Computed mutations in a minibinder against a copper chaperone

The site examined here posed a mixed chemical problem: thioether and imidazole side chains (Met83, Met85, Met109, His74, His107) lay beside arginines (Arg36, Arg43, Arg84) and a flexible, glycine-rich tail (Gly145 to Gly148). A binder had to offer greasy or aromatic surface to the first group, negative charge to the second, and close-fitting contacts to the third. The target was the copper chaperone PCu(A)C from Sphingomonadales, whose family holds copper through histidine and methionine side chains. Both the structures and the binding outcomes described below were computed by a prediction model; none was measured.

The target sequence was: MRIASSLALAAALSALAGCGPSEPASPIAIENAEVRLPAVSGRPGAGYFAITARGAKDTLTGVTAQGAERVELHESMNEGGVMRMEAIAEVPLTPGVRVAFEPGGKHLMLFGVDPALKAGGTIPLTFSFAGAQPVTVQAKLVAPGGGGHSGH

The binder was a helical minibinder of 94 residues, which met the target mainly through its first and second helices. It served as the first reference, with the sequence: MRRRRKKYSEEELEKILRETVEAYLKIAENPDYDPEDALLELGDQVQYLFFEEEFPADSINKIVKEEFKKIDNESLRELGEQLFTEEDRERYRR

Predicted starting complex, target first:
């Protein structure tokens, strides 16, 4: 096994790749993607994530979810903020600036969520951009209200 | 004469809102959940009803108050009053 160092190096790189972004060449980083299932049958689910353009400015232009019929980007108004009343058509991405989607702020509304989906699994979300190629991530499926689970 | 097919009936919207608030209050009462996070998510759902379904703000405020009074949980009622104050409800009008 005199060339085991090459195979061991490849295996080590595979293991170490798990601690960083899964694709180091990706121009867009998407983190902590989750979908909260509808609290009431027939009402929309919610989606949250954080997104950063790494090197070139870009624009998030849409999201689709495997398991929902339609996804819209929305922004809720904060108590002292300007009311943004409609779906957001797009989100500018300045390089190195993290944009968070979170309850009470920017969020996804997921319509026609498949009632067979359960907390604990994942669904693919596909993000579309003006510049970059689409990015698909696995979003955690969580219960409405934040996925409360004992022990964690 | 008038264009109106985009709205649910007021009765339908009232039922949707009551069910929604009730569901999120049960979530917020569950000790495994963060009650503030649950009530912020409720706020997102309420904003959708106001802006996309055109449910009147006065009706929303009345129903939210009624549903919060039904719970036997003073801490959650106090948090709801902090998050859904009279000032905040006025902001949703404009």
């Amino acid at each position: 096994m005199r060339i085991a160092s090459s195979l061991a190096l490849a295996a080590a790189l595979s293991a170490l790749a798990g601690c960083g972004p899964s694709e180091p060449a990706s121009p867009i980083a998407i983190e902590n993607a989750e979908v909260r299932l509808p609290a009431v049958s027939g009402r929309p689910g919610a989606g949250y994530f954080a997104i950063t353009a790494r090197g070139a400015k870009d624009t998030l232009t849409g999201v689709t979810a495997q398991g929902a019929e339609r996804v819209e980007l929305h922004e809720s108004m904060n108590e002292g903020g300007v009311m943004r009343m409609e779906a957001i058509a797009e989100v500018p991405l300045t390089p190195g600036v993290r944009v968070a989607f979170e309850p009470g702020g920017k969020h996804l509304m997921l319509f026609g969520v498949d009632p067979a989906l359960k907390a604990g699994g994942t669904i693919p979300l596909t993000f579309s951009f003006a510049g970059a190629q689409p990015v698909t991530v696995q979003a955690k499926l969580v219960a409405p209200g934040g996925g409360g689970h004992s022990g964690h | 004469m008038r264009r109106r097919r985009k709205k649910y009936s007021e009765e339908e919207l009232e039922k949707i809102l009551r069910e929604t608030v009730e569901a999120y209050l049960k979530i917020a009462e569950n000790p495994d959940y963060d009650p503030e996070d649950a009530l912020l998510e409720l706020g997102d759902q309420v904003q959708y009803l106001f802006f996309e379904e055109e449910f009147p703000a006065d009706s929303i405020n009345k129903i939210v108050k009624e549903e919060f009074k039904k719970i036997d949980n003073e801490s959650l009622r106090e948090l709801g009053e902090q998050l859904f104050t009279e000032e905040d409800r006025e902001r949703y009008r404009r």

The first mutant combined Y33F, in a loop, with F51E, in helix 2, and was predicted to be neutral for binding relative to the reference, which was kept. Tyr33 had lain against target Gly145, Gly147 and Gly148; Phe33 stayed on the glycine-rich tail without its hydroxyl. Phe51 had packed on Met83 and Met85, and Glu51 kept only Met85. The tail contact probably depended more on the ring than on the hydroxyl, though a small gain and a small loss could also have cancelled.

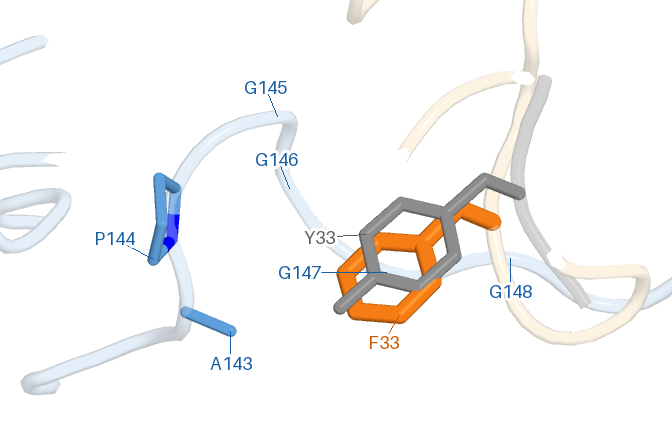
Y33F with the old side chain in gray, the new one in orange and target residues Ala143 to Gly148 in blue. In every panel, a dashed line is a polar contact in that particular model; the text counts only contacts that most of the models share.

The complex between the target and the Y24M, Y48R mutant was predicted to bind far less tightly than the reference, which stayed in place. In helix 1, Met24 kept the contact of Tyr24 with Ala39 and added Pro144. In helix 2, Tyr48 had packed on His74, Met109 and Phe111, whereas Arg48 reached Met85 and Met109 only. The binder also shifted, and Gln45 lost its hydrogen bond to the backbone of Pro44. A likely reason was that a charged side chain replaced an aromatic one on a largely nonpolar patch.

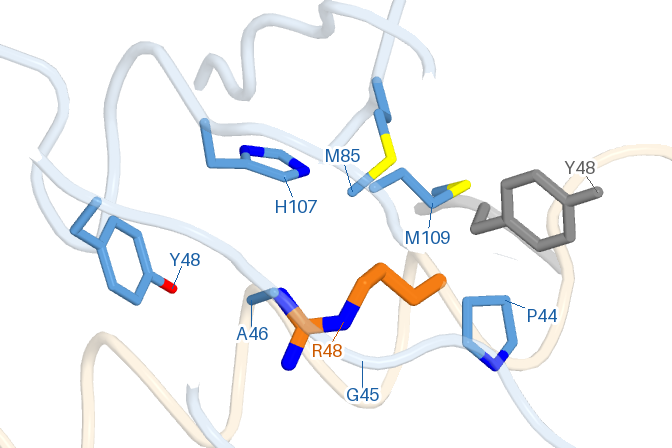
Y48R beside target residues Met85, His107 and Met109.

A38V in helix 2 and R91Y in helix 5 together were predicted to improve binding, and this mutant became the new reference. Ala38 had made only marginal contact with Gly145, while Val38 packed against it. Arg91 had passed loosely near Glu79 and Met83, and Tyr91 held no lasting contact. The larger nonpolar side chain at position 38 offers the more visible explanation, but the two mutations were not separated.

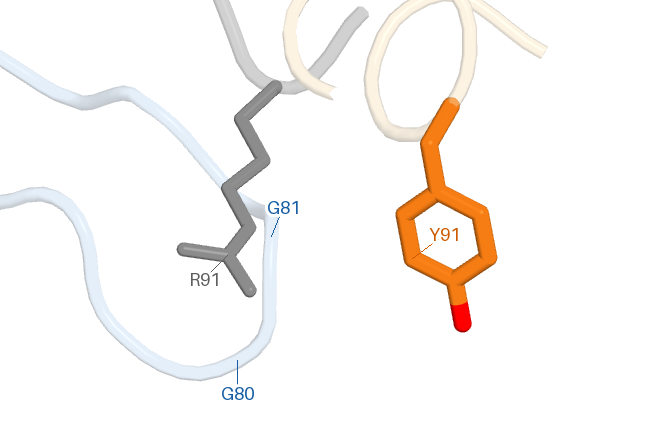
R91Y near target residues Gly80 and Gly81, with the old binder laid onto the new pose.

D44Q and F51Q, both in helix 2, were predicted to be detrimental to binding, and the reference was retained. Asp44 had hydrogen-bonded to Ser76 and to the backbone of Gly104 while packing on His107. Gln44 kept the Gly104 bond and the packing, but exchanged Ser76 for Tyr48 and His107 of the target. Gln51 gave up the packing of Phe51 on Met83, Arg84 and Met85 for one hydrogen bond to the backbone of Met85. The loss of nonpolar surface beside the methionines probably contributed.

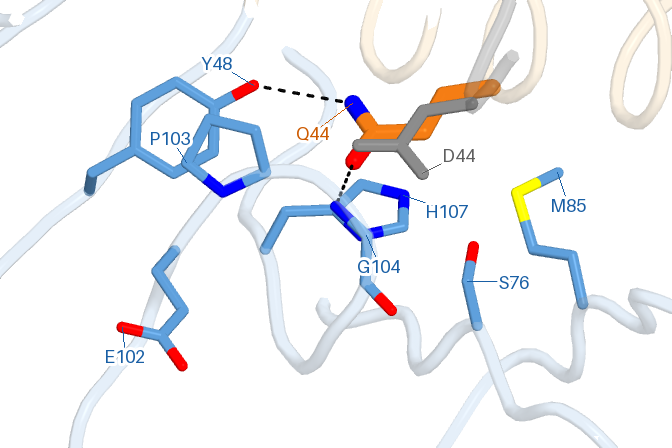
D44Q beside target residues Tyr48, Ser76, Gly104 and His107.

The L40V, E41R mutant was predicted to bind the target far less tightly than the reference, which was unchanged. In helix 2, Leu40 had packed on Pro103 and Gly104, and Glu41 had formed a salt bridge with Arg36 and a hydrogen bond to the backbone of Gly145. The model gave no reliable placement for the mutant, so its contacts could not be compared. Arg41 would have set positive charge towards Arg36, a plausible source of the loss.

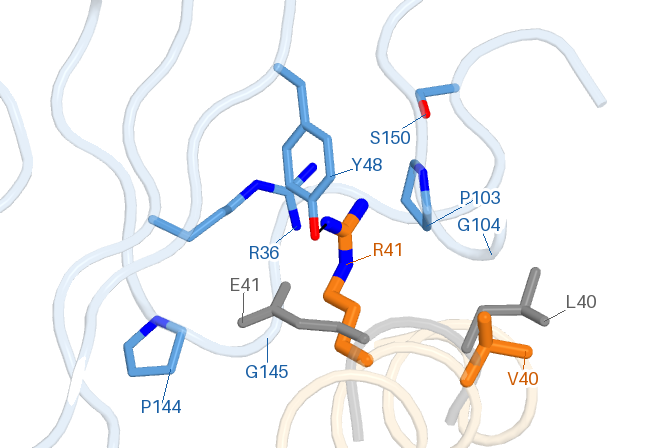
E41R and L40V beside target residues Arg36, Pro103, Gly104 and Gly145.

E19F in helix 1 and D32N in the following loop were predicted to weaken binding, so the reference carried over. Phe19 still packed on Val40, as Glu19 had. Asp32 had come only loosely near Gly148, His149 and Ser150, and Asn32 paired with His149 backbone to backbone. Nothing in these contacts accounts for the poorer result.

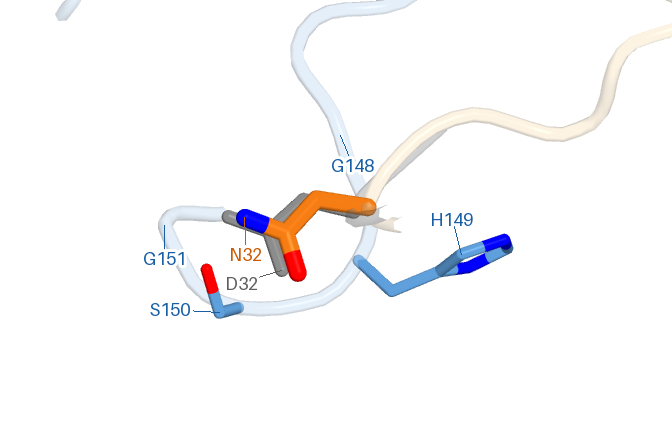
D32N beside target residues Gly148, His149, Ser150 and Gly151.

E19R and Y24W, both in helix 1, were predicted to be strongly detrimental to binding, and the reference was kept. Glu19 had packed on Val40 and Tyr24 on the neighbouring Ala39. Here too the mutant could not be placed reliably, so the contacts do not show whether the reversed charge, the bulkier ring or both did the harm.

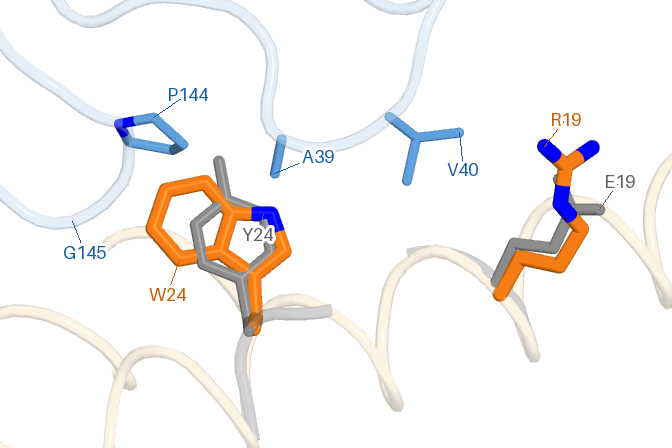
Y24W and E19R near target residues Ala39, Val40 and Pro144, with the mutant laid onto the earlier pose.

The complex carrying I16Q in helix 1 and L40T in helix 2 was predicted to bind less tightly than the reference, which remained. Ile16 had packed on Arg43; Gln16 packed on Gly42 and Arg43 and hydrogen-bonded to Arg43. Thr40 kept Pro103 but lost Gly104. Leu49 gained a contact with Arg43, while Asp37 lost its salt bridge with Arg36. That lost charge pair, together with the smaller side chain at position 40, may have outweighed the gains.

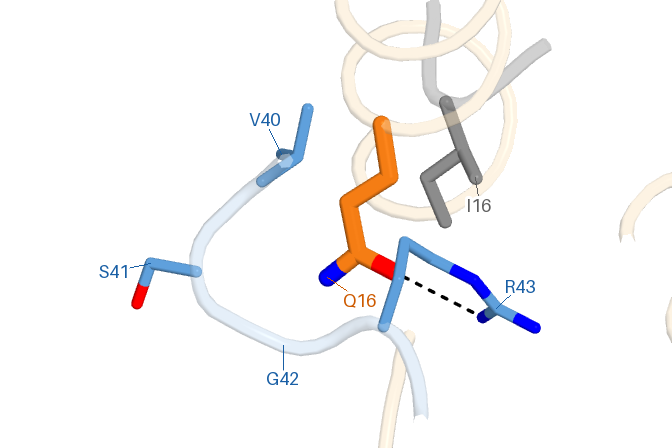
I16Q beside target residues Ser41, Gly42 and Arg43.

I16E and D32E were predicted to weaken binding, and the reference did not change. Glu16 still packed on Arg43 and added a salt bridge to it. Glu32 paired with His149 through the backbone, and Thr85 gained a hydrogen bond to the backbone of Gly81. The mutant thus gained polar contacts yet fared worse, and the contacts do not explain why.

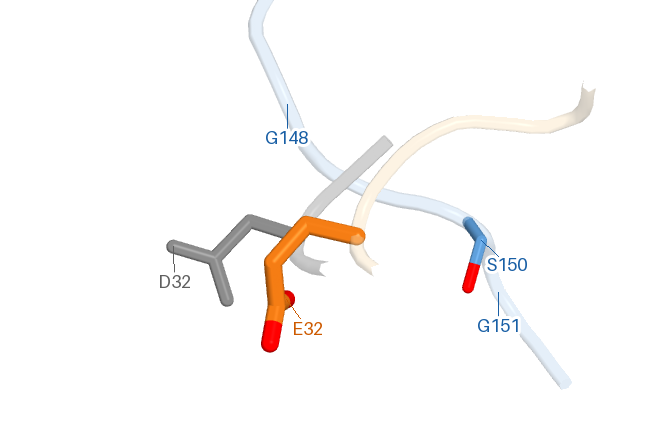
D32E near target residues Gly148, Ser150 and Gly151.

I16L and D44N were predicted to be strongly detrimental to binding, leaving the reference as it was. Leu16 packed on Arg43 just as Ile16 had. Asn44 kept the hydrogen bond to Ser76, added one to His107 and packed on Met85 as well as His107, but lost the bond to the backbone of Gly104. Asp37 gained Pro103, while Glu19, Phe51 and Glu52 lost contacts with Val40, Arg84 and His74 respectively. The loss of the Gly104 bond may have mattered, along with this wider loosening.

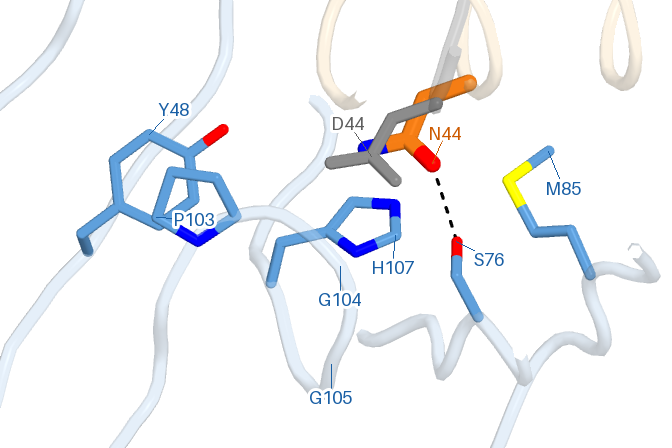
D44N beside target residues Ser76, Met85, Gly104 and His107.

The D44N, Y48L mutant was predicted to bind the target less tightly than the reference, which was kept. Asn44 again held Ser76 and lost the backbone of Gly104. Tyr48 had packed on His74, Met85, Met109 and Phe111; Leu48 packed on Pro44, Met85 and Phe111. Gln47 gained Arg84 and the backbone of Met85, and Leu49 gained Arg43, but Phe51 lost Arg84 and Glu52 lost His74. Leucine is nonpolar but not aromatic, which may be why it did not fully replace tyrosine here.

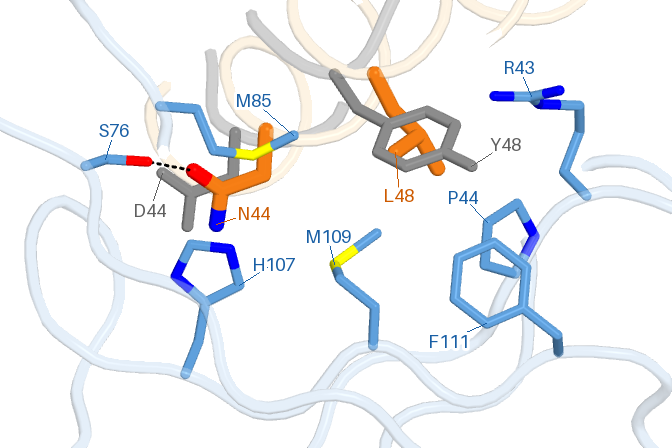
Y48L and D44N beside target residues Pro44, Ser76, Met85 and Phe111.

Y33F and Y92F were predicted to have no effect on binding, and the reference stood. Phe33 remained on the glycine-rich tail, at Gly145, Gly146 and Gly147. In helix 5, Tyr92 had packed on Val82, and Phe92 held no lasting contact. Tyr91 gained Met83, and Arg4 formed a salt bridge with Glu72, although it also lay near the like-charged Arg70. These changes may simply have balanced.

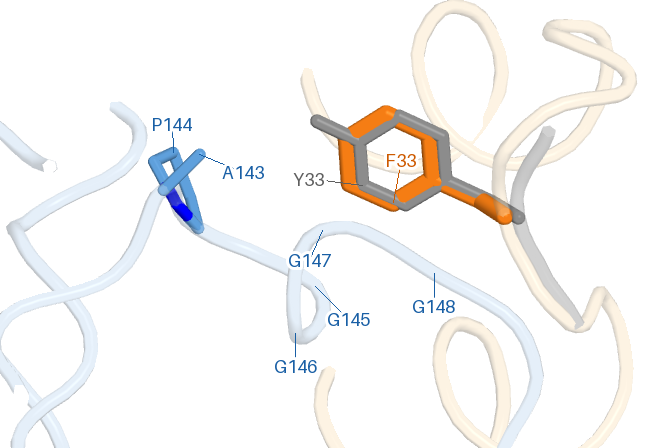
Y33F beside target residues Ala143 to Gly148.

D44F and Q45F, neighbours in helix 2, were predicted to be strongly detrimental to binding, so the reference was retained. Asp44 had supplied the hydrogen bonds to Ser76 and the backbone of Gly104, and Gln45 the one to the backbone of Pro44. No reliable placement emerged for the mutant. Phenylalanine's side chain cannot form such hydrogen bonds, which is a reasonable explanation for the loss.

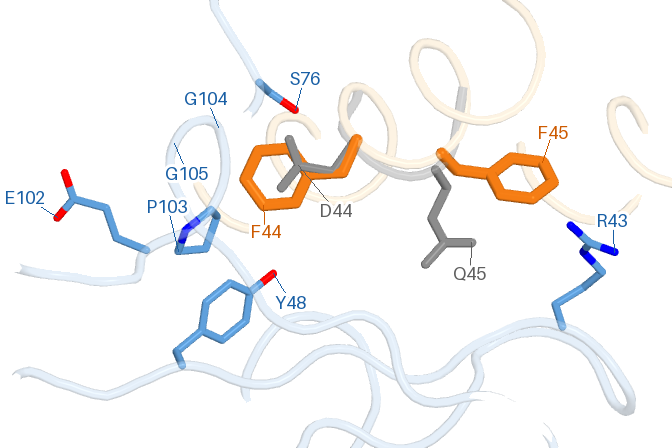
D44F and Q45F near target residues Arg43, Ser76 and Gly104, with the mutant laid onto the earlier pose.

The complex with I27V in helix 1 and E52Q in helix 2 was predicted to bind less tightly than the reference, which stayed. Ile27 had packed on Pro144, and the shorter Val27 only grazed Pro144 and Gly145. Glu52 had packed on His74, and Gln52 only skimmed His74 and Met85. Reduced packing at both positions probably underlay the result.

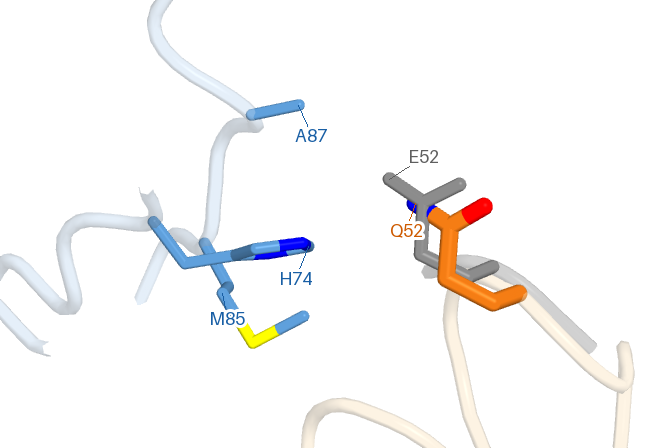
E52Q beside target residues His74, Met85 and Ala87.

G43A and E52M, both in helix 2, were predicted to improve binding, and this mutant became the reference. Neither Gly43 nor Ala43 held a lasting contact with the target. Glu52 had packed on His74 alone, whereas Met52 packed on His74, Met85 and Ala87, and Asp88 gained Val82. A long nonpolar side chain suits the methionine and alanine surface, though alanine's preference for helices over glycine may also have helped.

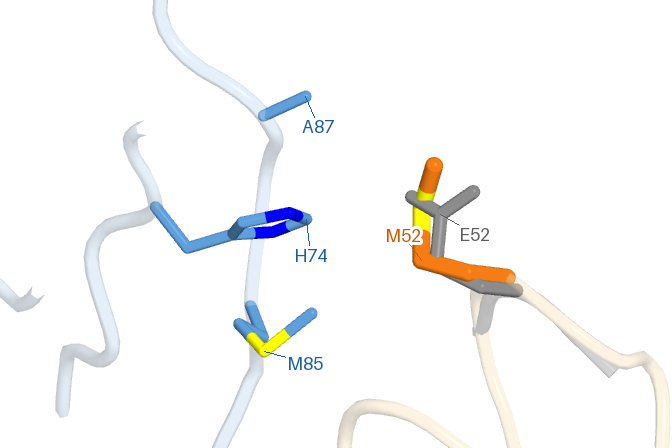
E52M beside target residues His74, Met85 and Ala87.

I16R and F51Y were predicted to be detrimental to binding, and the reference was kept. Ile16 had packed on Arg43; Arg16 lost that contact and hydrogen-bonded to the backbone of Ser41. Tyr51 packed on Arg84 and Met85 exactly as Phe51 had, and Leu49 gained Arg43. Placing a positive charge near Arg43 was a probable cost.

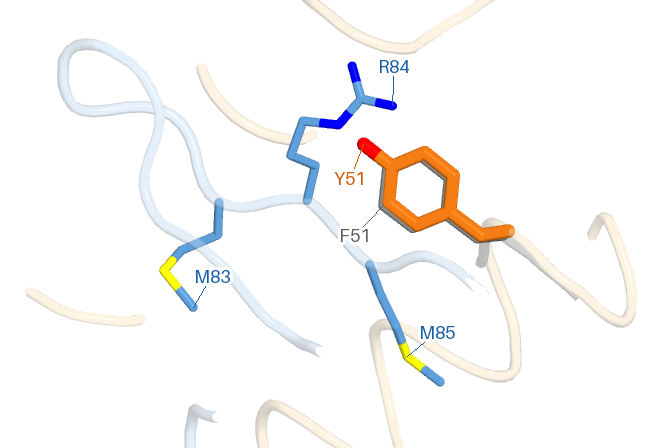
F51Y beside target residues Met83, Arg84 and Met85.

The D32G, E87P mutant was predicted to bind the target less tightly than the reference, which again remained. Asp32 had only grazed Gly148, and Gly32 only grazed Gly147. In helix 5, neither Glu87 nor Pro87 held a lasting contact, but Tyr91 and Tyr92 both lost Val82, while Gln47 gained Met83 and Thr85 gained Gly81. Proline tends to disrupt helices, which may have disturbed the nearby tyrosines.

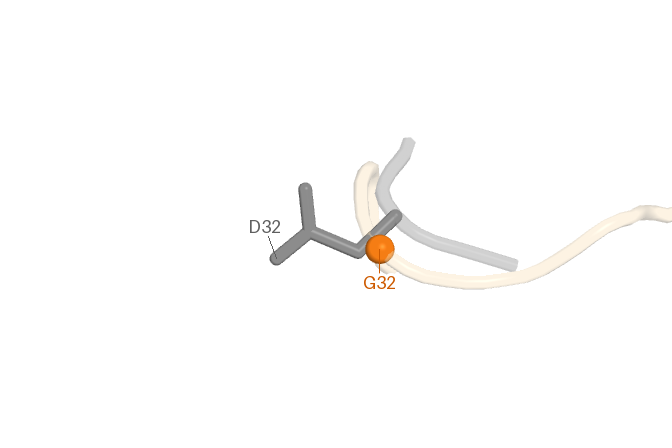
D32G, with no target residue close enough to be drawn.

The best design was therefore the last reference, carrying A38V, R91Y, G43A and E52M, and it was predicted to bind far better than the starting design. In its computed complex Tyr91 packed on Val82, a contact that had not been steady when R91Y was introduced. Its sequence was: MRRRRKKYSEEELEKILRETVEAYLKIAENPDYDPEDVLLELADQVQYLFFMEEFPADSINKIVKEEFKKIDNESLRELGEQLFTEEDREYYRR

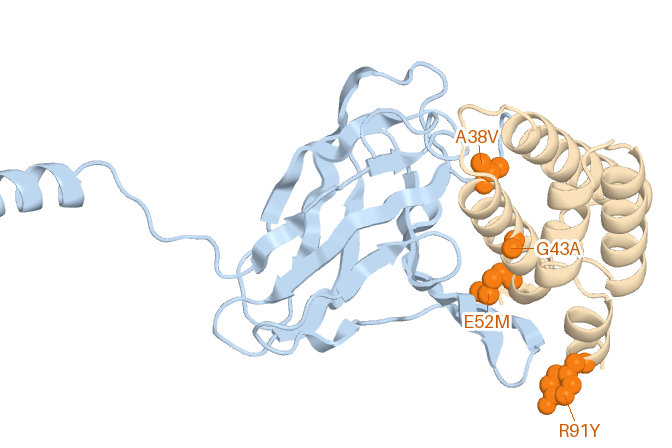
The whole final complex, with the target in pale blue, the binder in pale orange and the side chains that differ from the start as orange spheres.

Taken together, the predictions favored a binder whose second helix carried most of the interface. Next to His74, Met85 and Phe111 they favored an aromatic side chain at position 48, where arginine and leucine both lost, and a long nonpolar one at position 52, where methionine did better than glutamate and glutamine did not. Asp44 was best left alone: glutamine, asparagine and phenylalanine all accompanied losses, and the aspartate served both Ser76 and the backbone of Gly104. Acidic residues at positions 37 and 41 suited Arg36, and positive charge at 41 is best avoided. Leucine at 40 was favored over valine or threonine against Pro103, and valine at 38 appeared to suit Gly145.

In the first helix, Ile16 was not bettered by glutamine, glutamate, leucine or arginine, even where new polar contacts to the target formed, so a gain in hydrogen bonds or salt bridges was no guarantee of a better prediction. Position 33 needed a ring on the glycine-rich tail, and phenylalanine seemed to serve as well as tyrosine. Position 51 was less clear: glutamate was tolerated in the starting design, but glutamine and tyrosine came with losses later. Because every mutant carried two mutations, these preferences remain inferences about pairs, and testing the single mutations would be the natural way to separate them.